# Side-chain swaps in a minibinder against a Cytophagales aldolase

The target is the bifunctional 4-hydroxy-2-oxoglutarate aldolase/2-dehydro-3-deoxy-phosphogluconate aldolase from Cytophagales.

Target sequence: MARFDKNTTLAQVSATGLVPLFTHNDLDICLGVLRACYAAGVRVFEFTNRTENSYTNFKELISIAETEMPEMILGIGTIYDAATAKKYIEIGTNFIVAPIMNPEVGAVCQEAGIPWMPGVMTVTEIYNARVAGAEFIKVFPGEVLGPAFVKALKGPMADVQVMVTGGVSPTSESLKTWFGAGATAVGIGSQLVPKEVLASKNFAEVTNIVGYALNIIKELKA

Starting minibinder, 84 residues: SSRFIKKFLSLDYPTARKIQKLAQAGDNEAAKELLREKAGIDVEDAEAEIKDTGMSEEEYEKLKEENGGNLLLVLIVYQMFPNQ

In silico complex, binder last:
Amino acid sequence: MARFDKNTTLAQVSATGLVPLFTHNDLDICLGVLRACYAAGVRVFEFTNRTENSYTNFKELISIAETEMPEMILGIGTIYDAATAKKYIEIGTNFIVAPIMNPEVGAVCQEAGIPWMPGVMTVTEIYNARVAGAEFIKVFPGEVLGPAFVKALKGPMADVQVMVTGGVSPTSESLKTWFGAGATAVGIGSQLVPKEVLASKNFAEVTNIVGYALNIIKELKA
Amino acid sequence: SSRFIKKFLSLDYPTARKIQKLAQAGDNEAAKELLREKAGIDVEDAEAEIKDTGMSEEEYEKLKEENGGNLLLVLIVYQMFPNQ
Repeated sequence: MARFDKNTTLAQVSATGLVPLFTHNDLDICLGVLRACYAAGVRVFEFTNRTENSYTNFKELISIAETEMPEMILGIGTIYDAATAKKYIEIGTNFIVAPIMNPEVGAVCQEAGIPWMPGVMTVTEIYNARVAGAEFIKVFPGEVLGPAFVKALKGPMADVQVMVTGGVSPTSESLKTWFGAGATAVGIGSQLVPKEVLASKNFAEVTNIVGYALNIIKELKA
Repeated sequence: SSRFIKKFLSLDYPTARKIQKLAQAGDNEAAKELLREKAGIDVEDAEAEIKDTGMSEEEYEKLKEENGGNLLLVLIVYQMFPNQ
């Protein structure tokens, strides 16, 4: 069962403004990246259901984080259906992120009392997601939609909380663009963990890259 | 937050990291030159602004000495890479 209540999780997404997303079949690499992010100040982390070992690795990460990284809110992404959502809820995911808006996943999350962050590309999908109980909306893929979509959304839905994922870079220019358009948070994946840094297992460098991005966001949200 | 910190954070990560490494190695003049060239930061101007806040010369020199001889460079490095 989730270790963090829904409101704590949602508040931390807004407070830090950065949700790294990552997965790897090798548990030691997952731990290295997770520890590096925690050391940098990350408090909300999206593991993704994209590899053969995702479920087994996530189960271990939840257990290790409870004692070693007690403030890290781990959730699972790339969830398409209710059956898969239930499996991760049983092992203690604190939130669920999806690339699509499937209200059956939303219903399972609502029953479990955890956040559901569905991926959307249209105002209609956002409306339907909110009716289905989503308190936070994943705008995905951000590169295709652009900051103009987020800015325009704030007119009819001024109170909507948006996490932009896809095409967000950990740079001042990119982050200023997205937060200036009205994003509440951003999801960033591979650009926080460059291939050569990962291949050399240089987790200290991951901490530096992630920490720099967090500092940019802190300045933008100040 | 400081206008100098906002200017520093406008740097891409590789440039910011290079400046950090130069400062940590004690190559303060090279770090200052990159700050001026890449971020438009003149460390001497920033130090003058700090002194203009009403801080005594003695207080300023004490803080500077406690922070490795260059308060602005130390603050930038300290603020930007907290786990280094």

All structures and outcomes here are computational predictions, and none has been confirmed by experiment.

1. A16F puts a large aromatic ring in the binder's second helix, where alanine rests against target Y212. The swap is predicted to be strongly deleterious, and the starting design is kept. The variant cannot be placed reliably on the target, probably because a gap that suits a methyl group has no room for a phenyl ring.

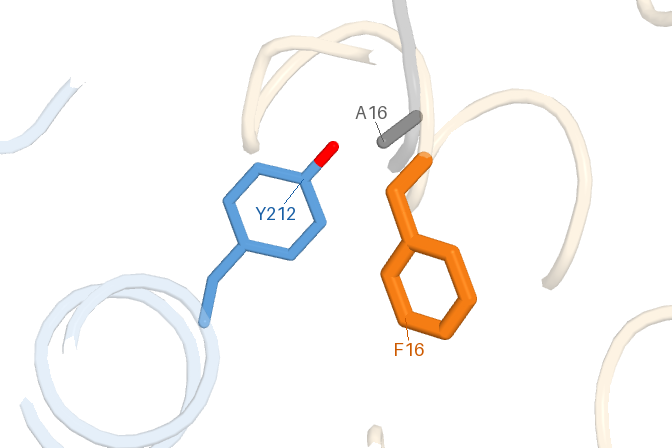
A16F laid onto the earlier design's pose, with the old side chain in gray, the new one in orange and target Y212 in blue. Here and below, any dashes link polar atoms that lie close in one sampled model; the text goes by what most predictions agree on, which may be fewer bonds.

2. R17T replaces the next residue of that helix, an arginine that forms a salt bridge with target E205. The variant is predicted to bind far worse and is set aside. No dependable binding mode emerges. Threonine gives up the charge and reach of arginine, and its branched β-carbon may also sit poorly in the helix.

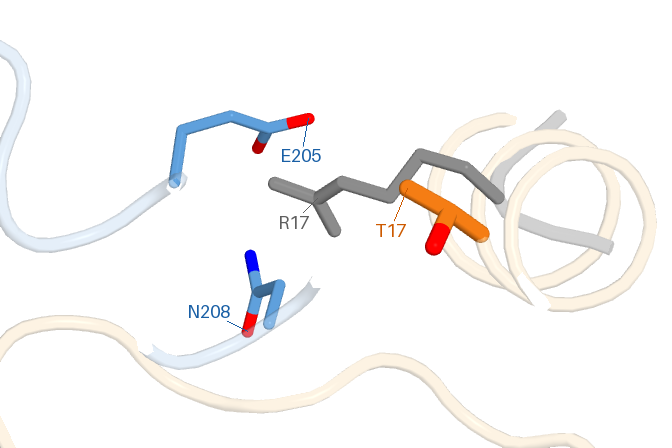
R17T superimposed on the earlier pose, with target E205 and N208.

3. A16L tries an aliphatic side chain in place of the alanine against target Y212. This is predicted to impair binding severely, so alanine stays. The modelled complex is again uncertain. Since leucine and phenylalanine are both hydrophobic, their shared problem is likely to be size.

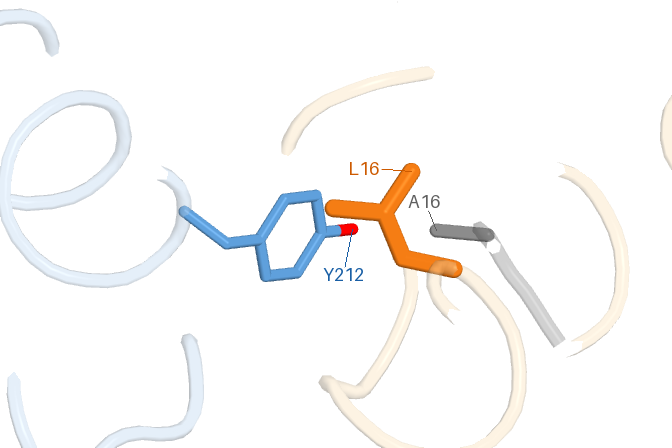
A16L overlaid on the earlier pose beside target Y212.

4. F8V changes a residue in the binder's first helix that both lies against target Y212 and hydrogen-bonds to it through the backbone. The swap is computed to be highly unfavorable and is dropped. There is no trustworthy arrangement to inspect, but valine is presumably too short to fill the space the ring leaves.

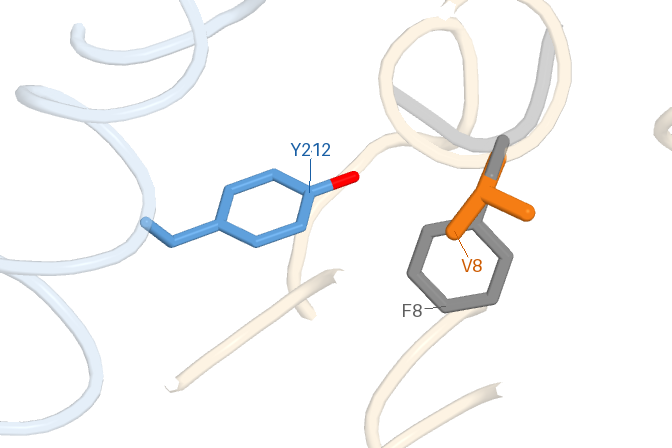
F8V and target Y212.

5. F8W offers target Y212 a larger aromatic neighbor in place of the same phenylalanine. It is predicted to weaken binding, though less than valine does, and F8 is retained. Tryptophan preserves the backbone hydrogen bond but loses the packing against Y212, while binder P82 picks up a contact with target N215. The indole seems tolerable enough to preserve the complex, yet unable to lie as the phenyl ring does.

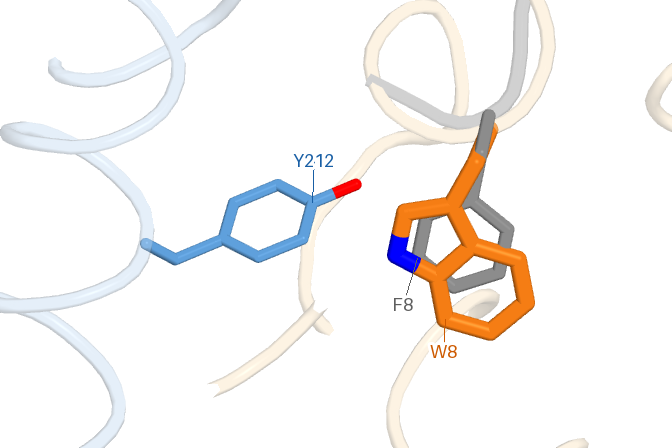
F8W next to target Y212.

6. Y13K replaces a tyrosine in the binder's second helix that hydrogen-bonds to target E205 and lies across E205, N208, I209 and Y212. The variant is predicted to bind much worse and is discarded. Its position on the target becomes uncertain. Lysine could in principle pair with E205, but a thin, flexible chain is probably no substitute for a ring that spans two turns of the target helix.

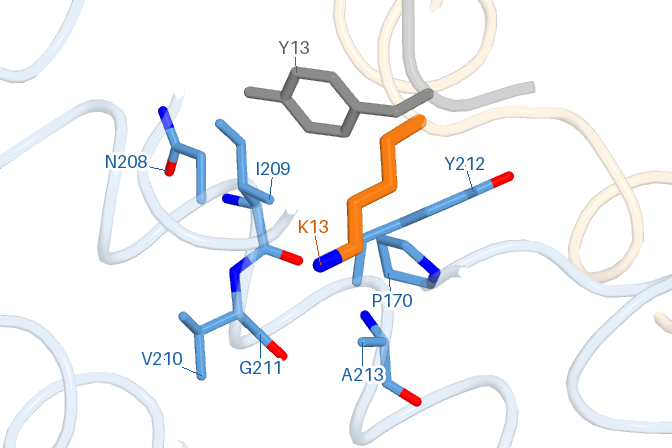
Y13K laid onto the earlier pose, among target residues including N208, I209 and Y212.

7. F8N puts a small polar amide where the binder's phenylalanine meets target Y212. The swap is predicted to be strongly deleterious and is not kept. It yields no convincing complex. Asparagine has the same backbone atoms available for hydrogen bonding, which points to the missing hydrophobic ring as the likely cause.

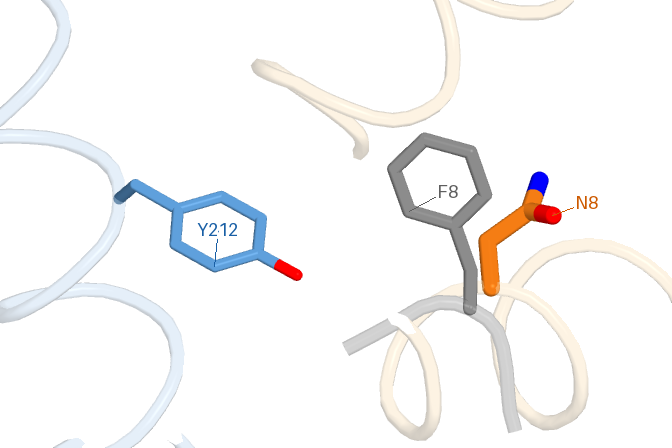
F8N shown with target Y212.

8. L9V shortens a leucine in the binder's first helix that touches target Y212, N215, I216 and E219. It is predicted to impair binding, and leucine stays. The new contacts cannot be read with confidence. Valine is still hydrophobic, but it probably lacks the reach to cover I216 and its neighbors.

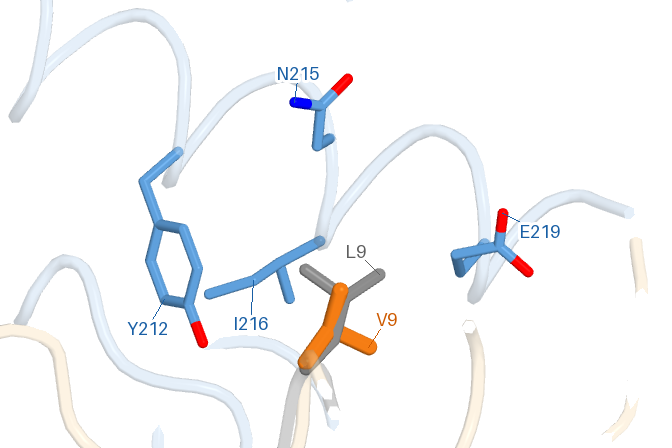
L9V with target Y212, N215, I216 and E219.

9. L11Y alters the loop between the binder's first two helices, where the leucine backbone hydrogen-bonds to target Y212. The swap is computed to be very unfavorable and is left behind. The binder no longer has a well-defined placement. Because the original contact uses the main chain, the effect may be indirect, with the bulkier tyrosine disturbing the loop that presents it.

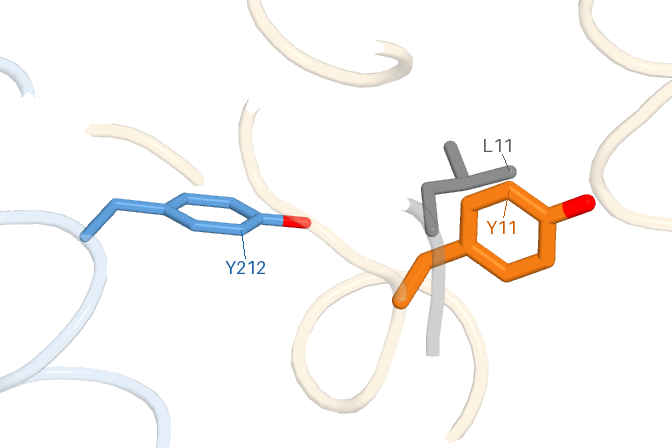
L11Y superimposed on the earlier pose near target Y212.

10. R17V exchanges the arginine paired with target E205 for a small hydrophobic residue. It is predicted to weaken binding greatly, so the starting sequence remains the best design so far. As with threonine, no reliable complex results. Both swaps remove the charge and introduce β-branching, so they cannot tell us which change matters more.

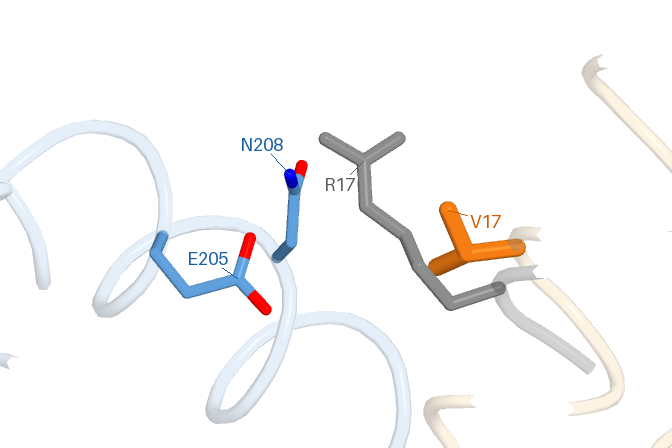
R17V overlaid on the earlier pose, with target E205 and N208.

11. S10Y enlarges a serine at the end of the binder's first helix that only grazes target S172. The swap is predicted to be beneficial, and this variant becomes the best design so far. Tyrosine makes just as little contact with S172, but the backbone of binder L9 gains a hydrogen bond to that residue. The benefit may come from a small shift in how the helix end sits.

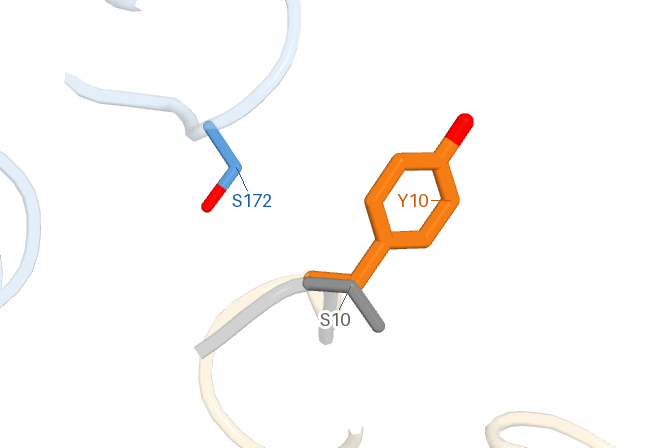
S10Y beside target S172.

12. Y10D puts a negative charge in place of the new tyrosine, which brushes target S172. The effect is predicted to be neutral, and Y10 is carried forward. Aspartate hydrogen-bonds to S172 and forms a salt bridge with target K176. Elsewhere, the binder's L9 backbone trades its bond to S172 for one to target Y212, binder F81 and P82 gain contacts with target Y212 and A40 respectively, and binder Q79 loses its backbone bond to target N215. Gains and losses may cancel, and exposed polar pairs often add little because they compete with water.

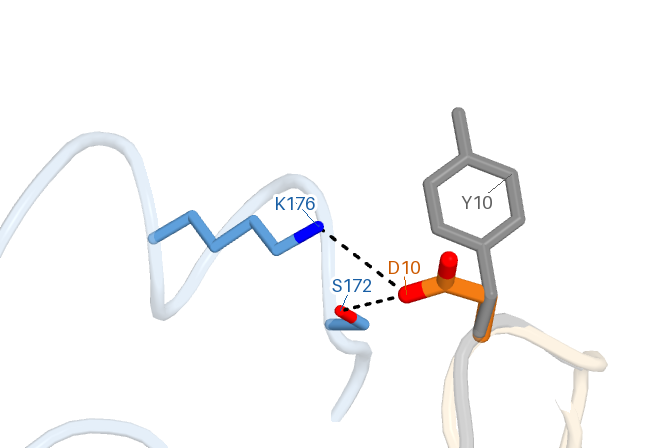
Y10D with target S172 and K176.

13. R36K is a conservative swap in the binder's third helix, at a position with no persistent target contact. It is predicted to leave binding about the same and is not adopted. Lysine does not engage the target either, although binder F81 gains packing against target Y212 and binder Q79 loses its backbone bond to target N215. Little effect is reasonable for a change that preserves charge away from the interface.

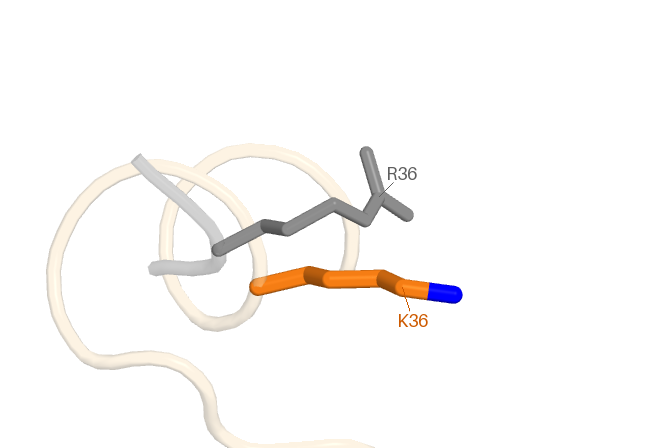
R36K, with no target residue near enough to be drawn.

14. Q79V replaces a glutamine in the binder's sixth helix whose backbone hydrogen-bonds to target N215. The swap is predicted to strengthen binding, making S10Y/Q79V the best design so far. Valine makes the same backbone bond and adds nothing new, so the contacts do not explain the gain. An effect on the binder's own packing is possible.

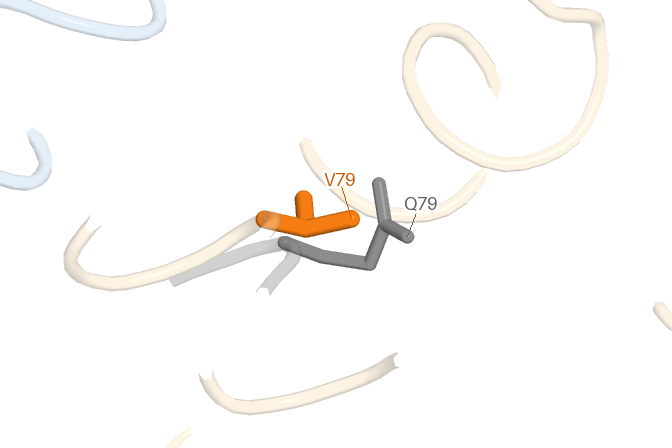
Q79V, with no target residue within drawing range.

15. Y10T puts a small hydroxyl-bearing residue in place of the tyrosine that skims target S172. The variant is predicted to bind better and, with V79 retained, becomes the best design so far. Threonine also touches S172 only lightly, and binder I5 loses its contact with target E219. Neither observation accounts for the improvement, but position 10 evidently does not need an aromatic ring.

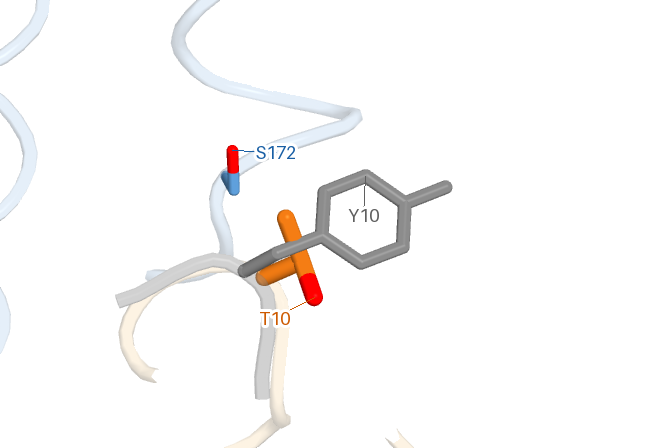
Y10T next to target S172.

16. F8I tries a branched aliphatic residue in place of the phenylalanine lying against target Y212. The swap is computed to be strongly unfavorable, and F8 stays. Isoleucine retains the backbone hydrogen bond but loses the packing. Taken with valine, asparagine and tryptophan, this suggests that the site depends on the size and flat shape of a phenyl ring.

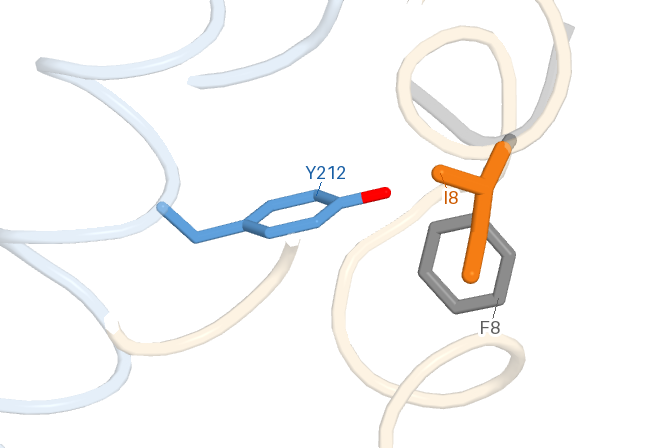
F8I and target Y212.

17. R17N substitutes a short, uncharged amide for the arginine that pairs with target E205. It is predicted to be neutral, and the best design so far keeps arginine. Asparagine scarcely reaches E205, while the backbone of binder M80 gains a hydrogen bond to target N215. The salt bridge thus appears dispensable here, and threonine and valine may have suffered mainly from their branching. However, those swaps were made before T10 and V79 were present, and the newer design may simply be more tolerant.

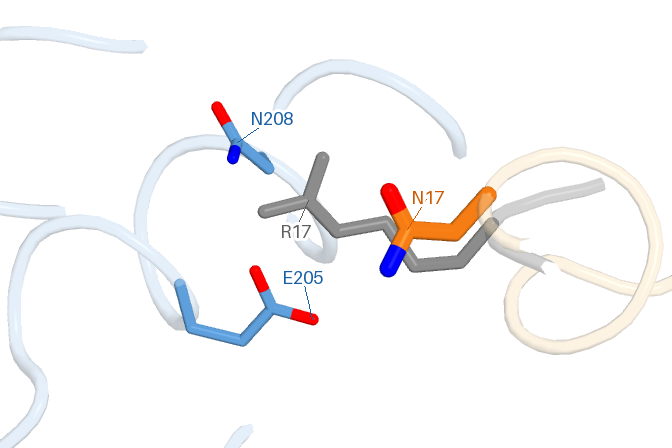
R17N with target E205 and N208.

18. R17P places proline in the binder's second helix, again replacing the partner of target E205. The variant is predicted to bind far worse and is rejected. Proline makes no lasting target contact, although binder M80 gains the same backbone bond to target N215. Since asparagine loses the salt bridge without a clear penalty, the likelier cause is distortion of the helix carrying binder Y13 and A16, as proline lacks the amide hydrogen that a helix uses.

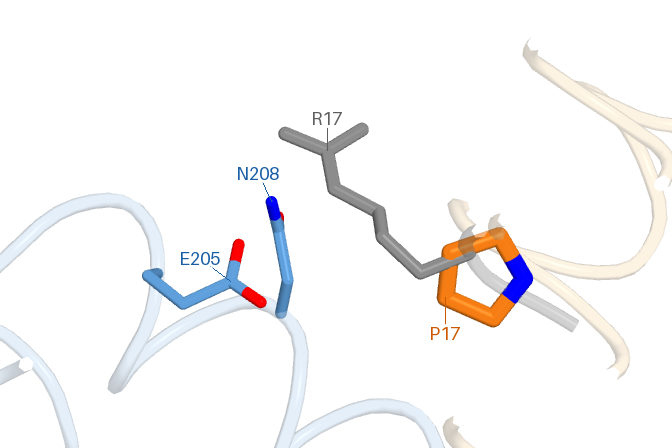
R17P shown beside target E205 and N208.

The best design overall is S10T/Q79V, from trial 15. It is predicted to bind far better than the starting design, and its interface is modelled with confidence.

Final sequence: SSRFIKKFLTLDYPTARKIQKLAQAGDNEAAKELLREKAGIDVEDAEAEIKDTGMSEEEYEKLKEENGGNLLLVLIVYVMFPNQ

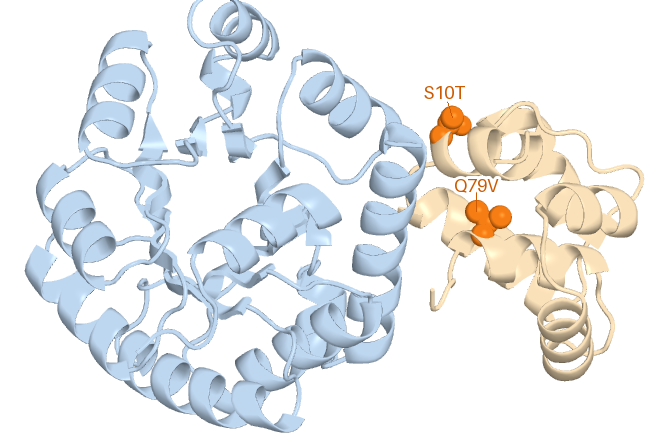
The whole final complex, with the target in pale blue, the binder in pale orange and the changed side chains, T10 and V79, as orange spheres.

The predictions favor a binder that covers the target's helical face from E205 to E219 and closely surrounds Y212. Binder F8, L9, Y13, A16 and M80 all lie against that tyrosine, and the backbones of F8 and L11 hydrogen-bond to it. Among the residues tried, the preferred ones are phenylalanine at binder position 8, leucine at 9 to reach toward target I216, leucine in the loop at 11, tyrosine at 13 for broad packing and a hydrogen bond to target E205, and a small alanine at 16.

Around this core, binder S1 and K6 meet target E219, while V79, F81 and P82 meet the patch formed by target N208 and N215. The predicted gains come from the margins, with threonine at 10 and valine at 79, though neither residue adds a contact of its own. At 17, arginine supplies a salt bridge to target E205, but asparagine does about as well in the final design. The predictions argue against added bulk at 11 or 16, a shorter side chain at 9, replacing the rings at 8 or 13, and proline or, at least in the starting design, β-branched residues at 17.